Side-chain changes in a minibinder against a TerB family protein

The starting design is a 93-residue minibinder that lays two helices against its target, a TerB family tellurite resistance protein from Bacteroidota. Nothing here is measured in the laboratory: the structures and the effect of every change are computational predictions.

Target sequence: MRDRKEILKDIILINGDLSLLEKELSPYSWDVEESLIVLKGIDFVTLFKKSIEDKVTFESLVKWANLIECRDDIDFETDVLQEYIFEIANPEINGELTRERVNEIILDLEMKIERTE

Starting design: GIARIKRRIRKTRAKIALFQEIIVIVKNLIVKLKNEIAEVKRNNGGSSDGKKEIARLKRIIAILKGKAAIAQNFVARLKAKLARMIRKLKRAQ

Modelled complex:
């Protein structure tokens, strides 16, 4: 059984099959004293660039967003990241994700990362 | 330390508030879709096209109810965690 934090790192960047990674998490208690990992803007950008490079499907991004949205062990660096997660997780509300929208999100986050320096 | 417990409490309260807002958004959309079903029933309810649209809207509502239930369970677990952290803070003071 892998360390929980290592599994969460793989999930953050979709480094493997999300269904198998989710199954690996199942032995661990839902609630934690503190979050074990923080999803940062740079992690989000890295993952979304993989999707532009066709290394990760948009379907996988939707599954990823639904997997991480309601977890106690994952925190988000900024509220903007949580807002984007909600958008991606809910195509029934927000429509299907497009290459254009993915690029818009990348540019927005890259701009925000630069401004925090 | 007391400062760390207080920080955790603040973060947990913020997450609860966020997901309560998400639940409201989802529930409002469910109400909107139910109103759309009522409108289709009034205007086209007996037709094949009307029946197909009602079925489609009902499937979306079922999905949204599932998402609301997941979010509600998350909030319930966060509230239980918050109560434990508040007791821990009181013991430390």
């Amino acid at each position: 059984m892998r360390d929980r934090k290592e599994i969460l790192k793989d999930i953050i960047l979709i480094n493997g099959d999300l269904s198998l990674l989710e199954k690996e998490l199942s032995p661990y208690s839902w609630d934690v004293e503190e979050s074990l990992i923080v999803l940062k803007g740079i992690d989000f950008v890295t993952l979304f660039k993989k999707s532009i490079e066709d290394k990760v499907t948009f379907e996988s991004l939707v599954k990823w967003a639904n997997l991480i949205e309601c977890r106690d062990d994952i925190d988000f660096e900024t509220d903007v990241l949580q807002e984007y997660i909600f958008e991606i997780a809910n195509p029934e509300i927000n429509g299907e994700l497009t290459r254009e929208r993915v690029n818009e999100i990348i540019l927005d986050l890259e701009m925000k990362i630069e401004r925090t320096e | 330390g007391i400062a760390r417990i207080k920080r955790r409490i603040r973060k947990t309260r913020a997450k609860i508030a966020l997901f309560q807002e998400i639940i409201v958004i989802v529930k409002n959309l469910i109400v909107k879709l139910k109103n759309e079903i009522a409108e289709v029933k009034r205007n086209n309810g007996g037709s094949s096209d009307g029946k197909k649209e009602i079925a489609r809207l009902k499937r979306i509502i079922a999905i949204l109810k599932g998402k609301a239930a997941i979010a509600q369970n998350f909030v319930a677990r966060l509230k239980a965690k918050l109560a434990r952290m508040i007791r821990k803070l009181k013991r430390a003071q």

At the centre of the interface, binder Phe74 rests against target Trp30, Cys70 and Arg71, with binder Phe19 and Ile70 also reaching the cysteine. To one side, arginines and lysines from both binder helices pair with the target's acidic Asp31, Glu33, Glu34, Asp72 and Asp75. To the other, aliphatic side chains cover target Phe86, Glu92 and Ile93, and binder Lys67 forms hydrogen bonds nearby. Each mutant is built from, and compared with, the best design so far, called the reference. All changes are in the binder.

1. Phe74→Trp enlarges the helix 2 ring that lies against target Trp30, Cys70 and Arg71. The mutant is predicted to bind far more weakly, and the starting design remains the reference. The calculation cannot place it reliably on the target, so its contacts are unknown. The indole may be too bulky for a site that accommodates a phenyl ring.

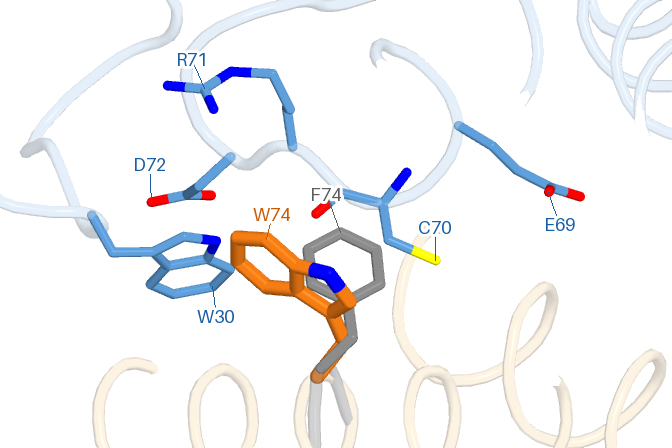
Phe74→Trp is overlaid on the reference pose, with the old side chain in gray, the new one in orange, and target Trp30, Cys70, Arg71 and their neighbours in blue. These views use one predicted model apiece and draw its polar contacts as dashes; the text counts only contacts that most of the models share.

2. Leu29→Tyr + Lys67→Leu alters both helices. Leu29 touches target Ile93, while Lys67 hydrogen-bonds to target Asn66, Asn90 and the backbone of Ala89. The calculation strongly disfavors the pair, which is dropped. No dependable binding arrangement emerges. Leucine cannot supply the lysine's hydrogen bonds, and tyrosine may crowd target Ile93, but either change could be responsible.

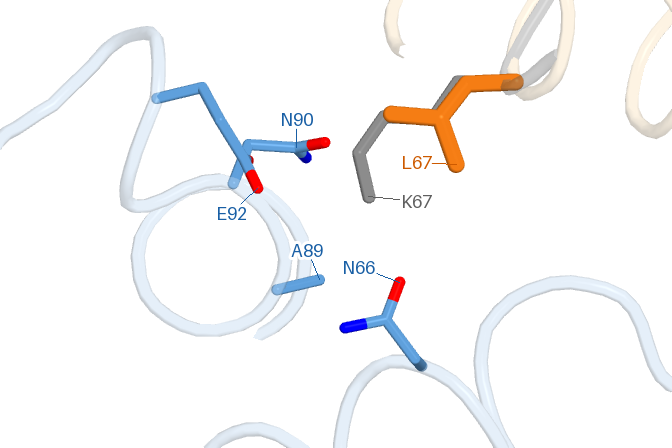
Lys67→Leu is superimposed on the reference pose beside target Asn66, Ala89, Asn90 and Glu92.

3. Leu18→Tyr replaces a helix 1 side chain that leans on target Gln82. This mutant outperforms the starting design in silico and becomes the reference. Tyr18 keeps the same partner, while binder Arg8 gains contact with target Glu33 and loses its salt bridge to Glu34. A flat aromatic ring plausibly covers the glutamine better than a branched chain does.

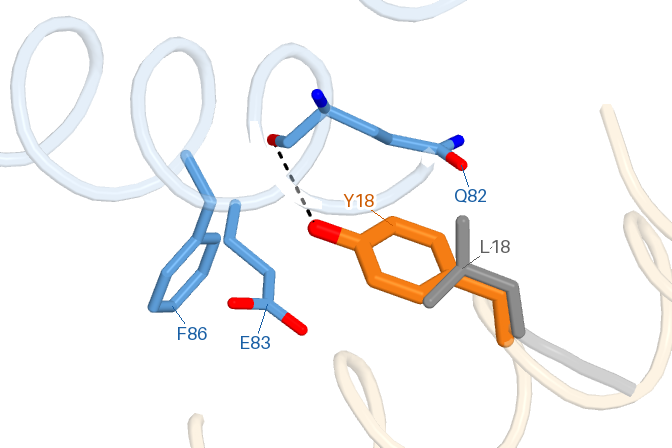
Leu18→Tyr is shown with target Gln82, Glu83 and Phe86.

4. Lys67→Arg + Ile70→Leu exchanges the lysine bonded to target Asn66, Ala89 and Asn90, together with the isoleucine touching target Cys70. The combination is predicted to impair binding and is not kept. Arg67 retains the backbone bond and forms a salt bridge with target Glu92, but hydrogen-bonds to neither asparagine; Leu70 lacks lasting contact. Either loss could explain the result, conservative though both changes look.

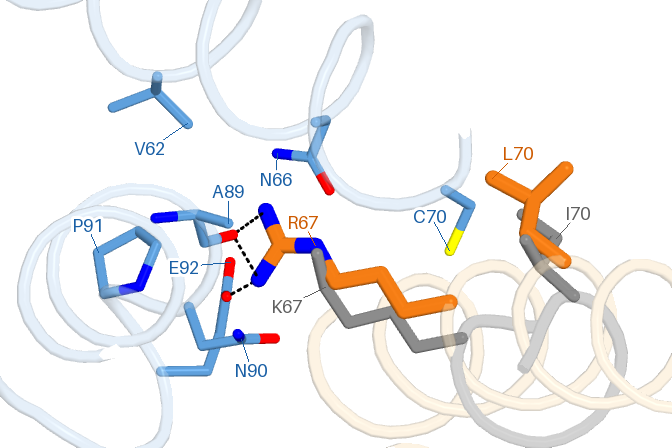
Lys67→Arg + Ile70→Leu appears among target Asn66, Cys70, Ala89, Asn90 and Glu92.

5. Phe74→Ser puts a small polar residue where the ring meets target Trp30, Cys70 and Arg71. It underperforms in silico by a wide margin, so phenylalanine stays. Ser74 only grazes the cysteine, and binder Leu64 leaves target Ile93. New links from binder Arg8 to target Glu34 and binder Tyr18 to target Glu69 do not compensate. Together with the tryptophan result, this suggests a site that needs filling but has limited room.

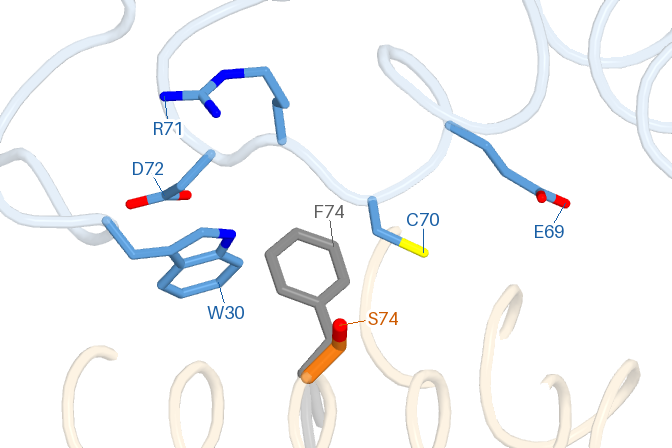
Phe74→Ser faces target Trp30, Cys70 and Arg71.

6. Ala71→Tyr introduces a large ring at a helix 2 position with no consistent hold on the target. The mutant is predicted to bind much more tightly and is adopted as the reference. Tyr71 lies against target Glu69 and Cys70 and hydrogen-bonds to Glu69 and Asn90, while binder Ile70 loses the cysteine. The ring probably fills space that alanine leaves empty, bringing its hydroxyl within reach of polar partners.

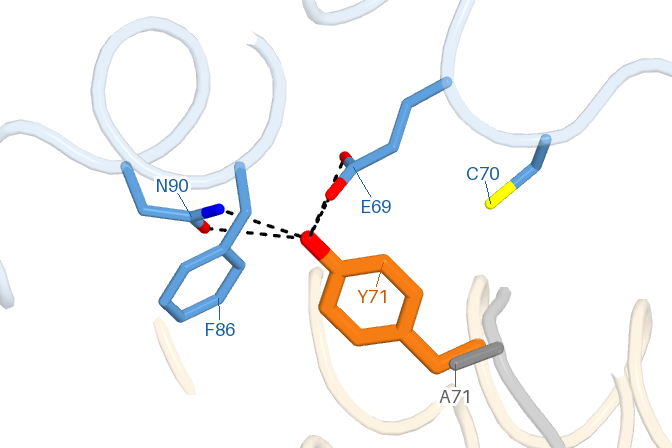
Ala71→Tyr is drawn with target Glu69, Cys70, Phe86 and Asn90.

7. Arg8→Ser shortens a helix 1 residue lying along target Glu33 and Glu34. Predicted binding hardly moves, and the reference stands. Ser8 hydrogen-bonds to the backbone of target Glu33, and binder Lys15 pairs with target Asp72. These gains may offset the hydrogen bonds lost between binder Tyr18 and target Gln82, and between binder Lys67 and target Asn90.

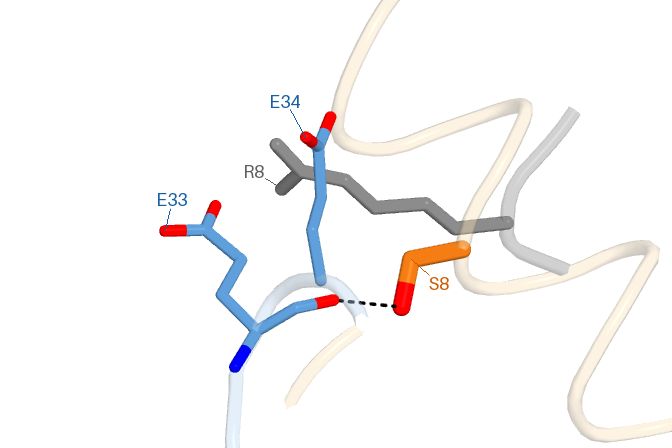
Arg8→Ser sits beside target Glu33 and Glu34.

8. Ile63→Thr makes the helix 2 residue against target Glu92 smaller and more polar. The calculation shows no real preference, so isoleucine is retained. Thr63 meets the same glutamate, suggesting that either β-branched side chain can provide this contact.

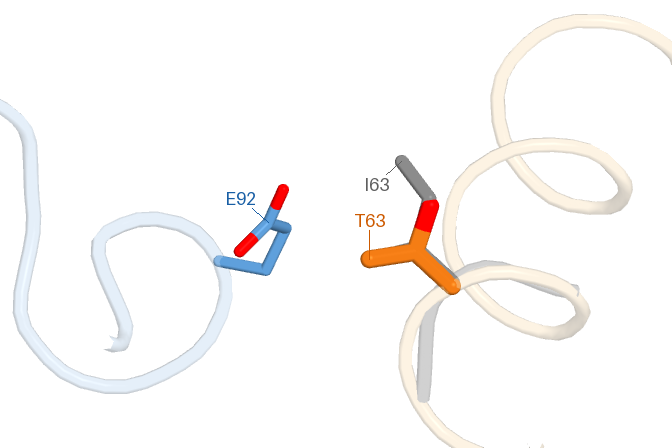
Ile63→Thr is shown next to target Glu92.

9. Arg7→Tyr + Lys15→Arg changes two helix 1 residues. In the reference, Arg7 forms a salt bridge with target Glu34, and Lys15 just brushes target Arg71, Asp72 and Ile74. The mutant performs comparably in silico and is not adopted. Tyr7 finds no regular partner, whereas Arg15 hydrogen-bonds to the target backbone at Glu69 and Arg71. A loss and a gain may cancel, or both may matter little.

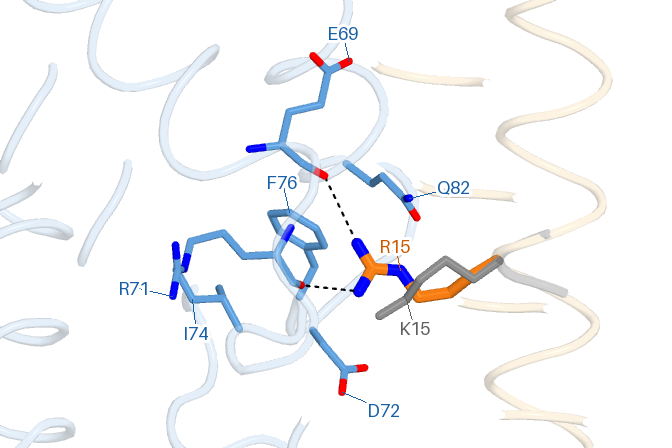
Lys15→Arg appears with target Glu69, Arg71, Asp72 and Ile74.

10. Tyr18→Phe removes the hydroxyl from a residue that covers target Gln82 and hydrogen-bonds to its backbone. The change is neutral in the calculation, and tyrosine stays. Phe18 rests against target Gln82 and Glu83, supporting the inference that the advantage over leucine comes mainly from the ring.

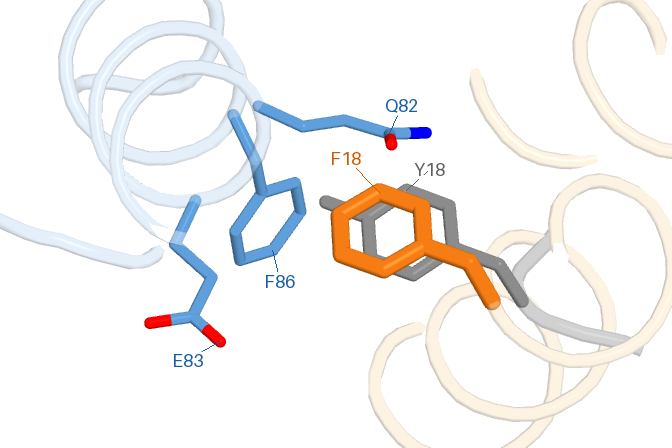
Phe18 and the tyrosine it replaces in Tyr18→Phe are drawn with target Gln82, Glu83 and Phe86.

11. Phe19→Tyr adds a hydroxyl to the helix 1 ring touching target Glu69 and Cys70. Predicted affinity is essentially unchanged, as is the reference. Tyr19 keeps only the glutamate contact; binder Tyr71 gains target Phe86, and binder Tyr18 loses its backbone hydrogen bond. The interface seems to absorb the hydroxyl through small, offsetting adjustments.

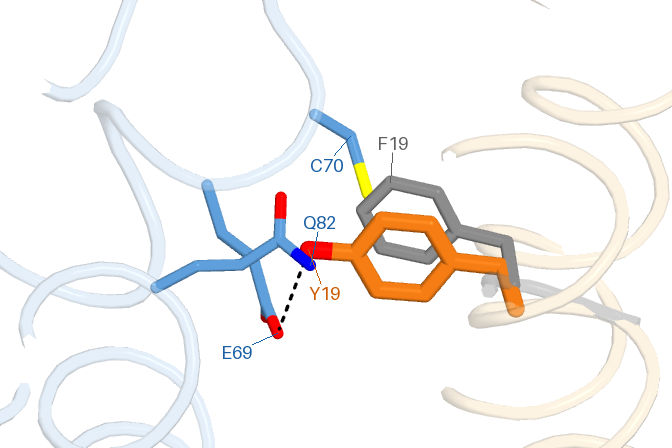
Phe19→Tyr is seen near target Glu69, Cys70 and Gln82.

12. Ile60→Lys places a positive charge on helix 2 where isoleucine only skims target Glu92. It is neither favored nor disfavored by the calculation and is set aside. Lys60 lies along that glutamate and hydrogen-bonds to its backbone. Such a bond may earn little at the edge of the interface, where water competes for it.

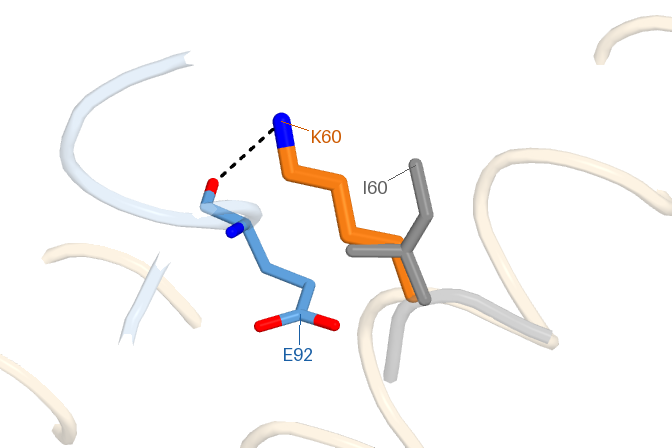
Ile60→Lys is drawn alongside target Glu92.

13. Arg8→Lys preserves the charge of the residue resting on target Glu33 and Glu34. The mutant is predicted to bind about as tightly as the reference, which is kept. Lys8 forms a salt bridge with target Glu34 and a hydrogen bond to the Glu33 backbone. Since serine performs similarly, positive charge appears dispensable here.

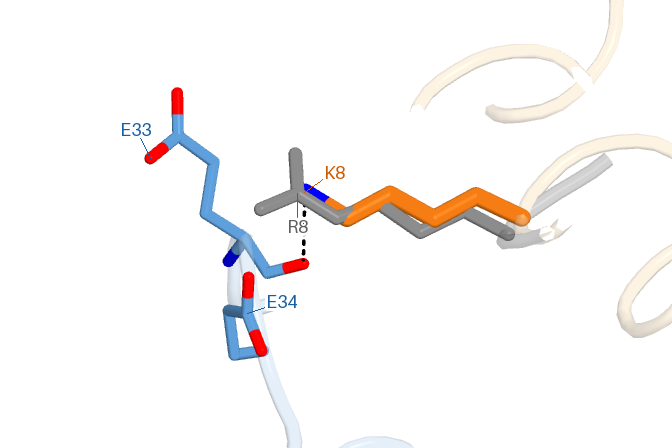
Arg8→Lys appears with target Glu33 and Glu34.

14. Arg4→Ala + Leu64→Ala truncates a helix 1 arginine paired with target Glu34 and a helix 2 leucine touching target Ile93. Computed binding remains similar, and neither change is taken up. Both alanines lack persistent contacts, and binder Lys67 loses its hydrogen bond to target Asn90, while binder Tyr71 reaches target Phe86. The two original contacts probably contribute modestly, although the new one could mask a cost.

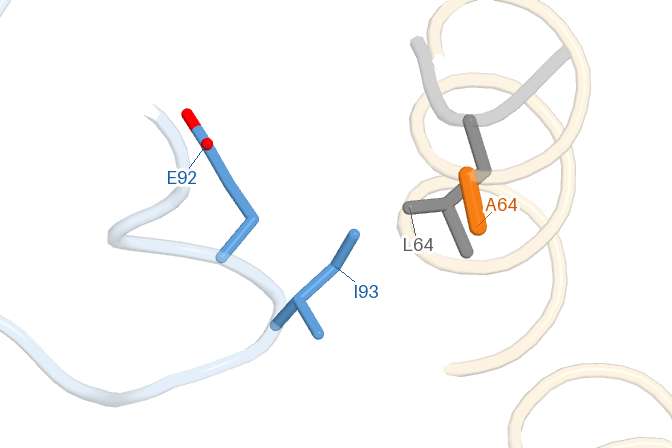
Leu64→Ala is shown opposite target Glu92 and Ile93.

15. Arg77→Phe substitutes an aromatic ring for the helix 2 arginine lying against target Trp30. The two designs are roughly level in silico, so arginine remains. Phe77 meets target Asp31 and Asp72 instead, and binder Leu78 also loses touch with the tryptophan. The ring apparently redistributes contact without a net benefit.

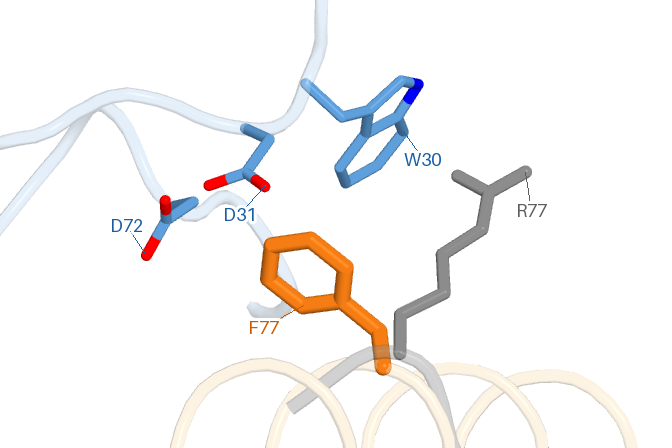
Arg77→Phe is pictured among target Trp30, Asp31 and Asp72.

16. Tyr71→Lys puts a flexible cation in place of the ring that covers target Glu69 and Cys70 and hydrogen-bonds to Glu69 and Asn90. The mutant is predicted to bind more weakly, and tyrosine is kept. Lys71 offers only a salt bridge to target Glu69. Binder Tyr18 also loses its backbone bond, and binder Leu78 its contact with target Trp30. Charge pairing seems a poor substitute for the tyrosine's combined shape and hydrogen bonding.

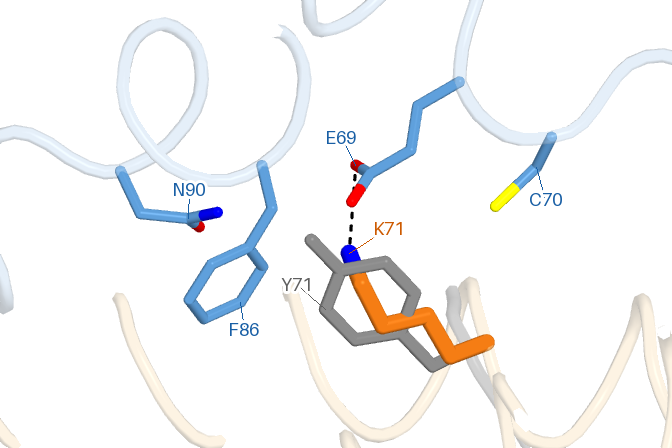
Tyr71→Lys faces target Glu69, Cys70, Phe86 and Asn90.

17. Arg8→Ile + Leu29→Met alters distant parts of helix 1, where Arg8 touches target Glu33 and Glu34 and Leu29 touches target Ile93. The pair is predicted to improve binding, and both changes enter the reference. Each new residue keeps its predecessor's partners. Binder Lys15 gains a salt bridge to target Asp72, and binder Lys81 shifts its packing from that aspartate to target Glu33, bonding to its backbone. Binder Tyr18 loses its backbone bond, and binder Phe19 leaves target Cys70. Better nonpolar fit or the rearranged lysines may account for the gain, but neither change can be credited alone.

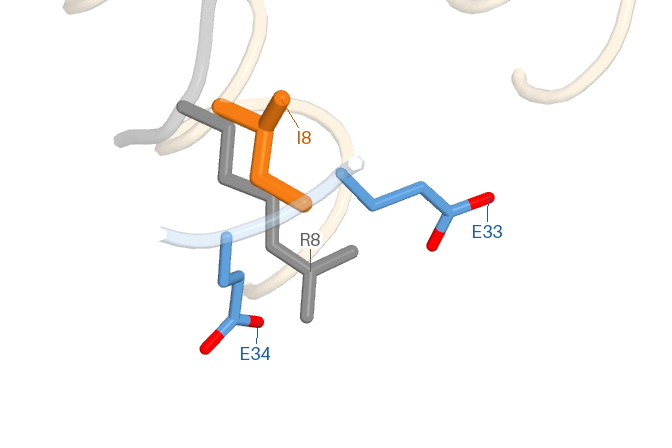
Arg8→Ile is drawn beside target Glu33 and Glu34.

18. Ala80→Gln lengthens a helix 2 residue that has no sustained contact with the target. The calculation registers little difference, and alanine stays. Gln80 likewise finds no target partner, which probably explains the indifference.

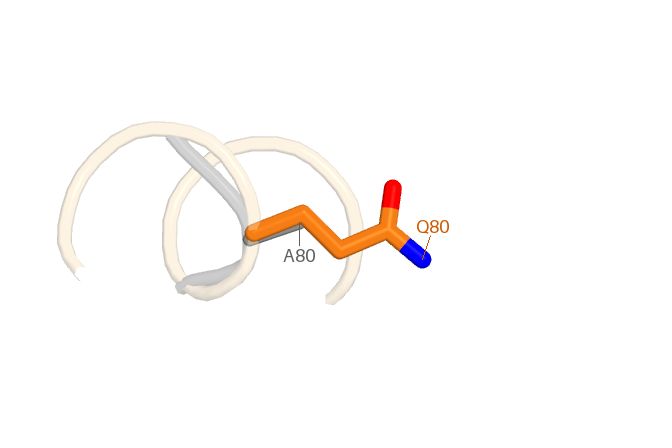
Ala80→Gln is shown with no target residue near enough to draw.

The best design overall is mutant 17, which carries Arg8→Ile + Leu18→Tyr + Leu29→Met + Ala71→Tyr. It far outperforms the starting design in silico, and its interface is modelled with confidence.

Final design: GIARIKRIIRKTRAKIAYFQEIIVIVKNMIVKLKNEIAEVKRNNGGSSDGKKEIARLKRIIAILKGKAAIYQNFVARLKAKLARMIRKLKRAQ

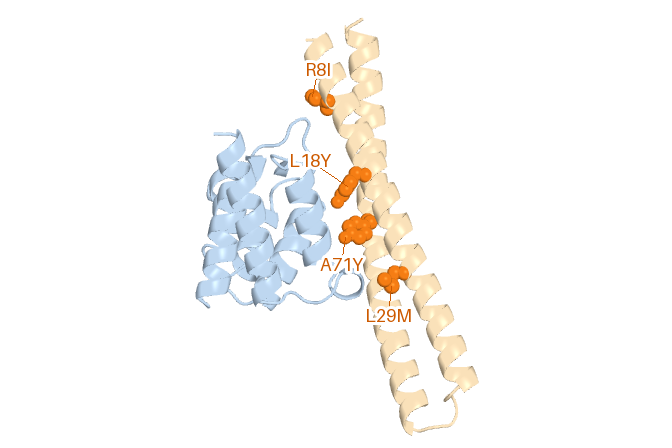
The whole final complex shows the target in pale blue and the binder in pale orange, with side chains that differ from the start as orange spheres.

The predictions favor an aromatic core on binder helix 2. Position 74 is best served by phenylalanine against target Trp30, Cys70 and Arg71, and position 71 by tyrosine, which covers target Glu69 and Cys70 while hydrogen-bonding to Glu69 and Asn90. On helix 1, they favor an aromatic ring at position 18, either tyrosine or phenylalanine, over target Gln82. Binder Ile8 and Met29 are favored as a pair. Binder Lys67, bonded to target Asn66, appears worth preserving, although both of its replacements come with a second change.

Around this core, the favored design presents Lys11, Lys15, Arg77, Lys81, Arg84 and Lys88 to the target's acidic residues, though their individual contributions are mostly untested. Binder positions 19, 60, 63, 77 and 80 tolerate the single changes tried, and an extra peripheral hydrogen bond or salt bridge does not reliably raise predicted affinity. The calculations argue against making position 74 much larger or smaller, trading the ring at 71 for a charge, and replacing Lys67 together with Leu29 or Ile70.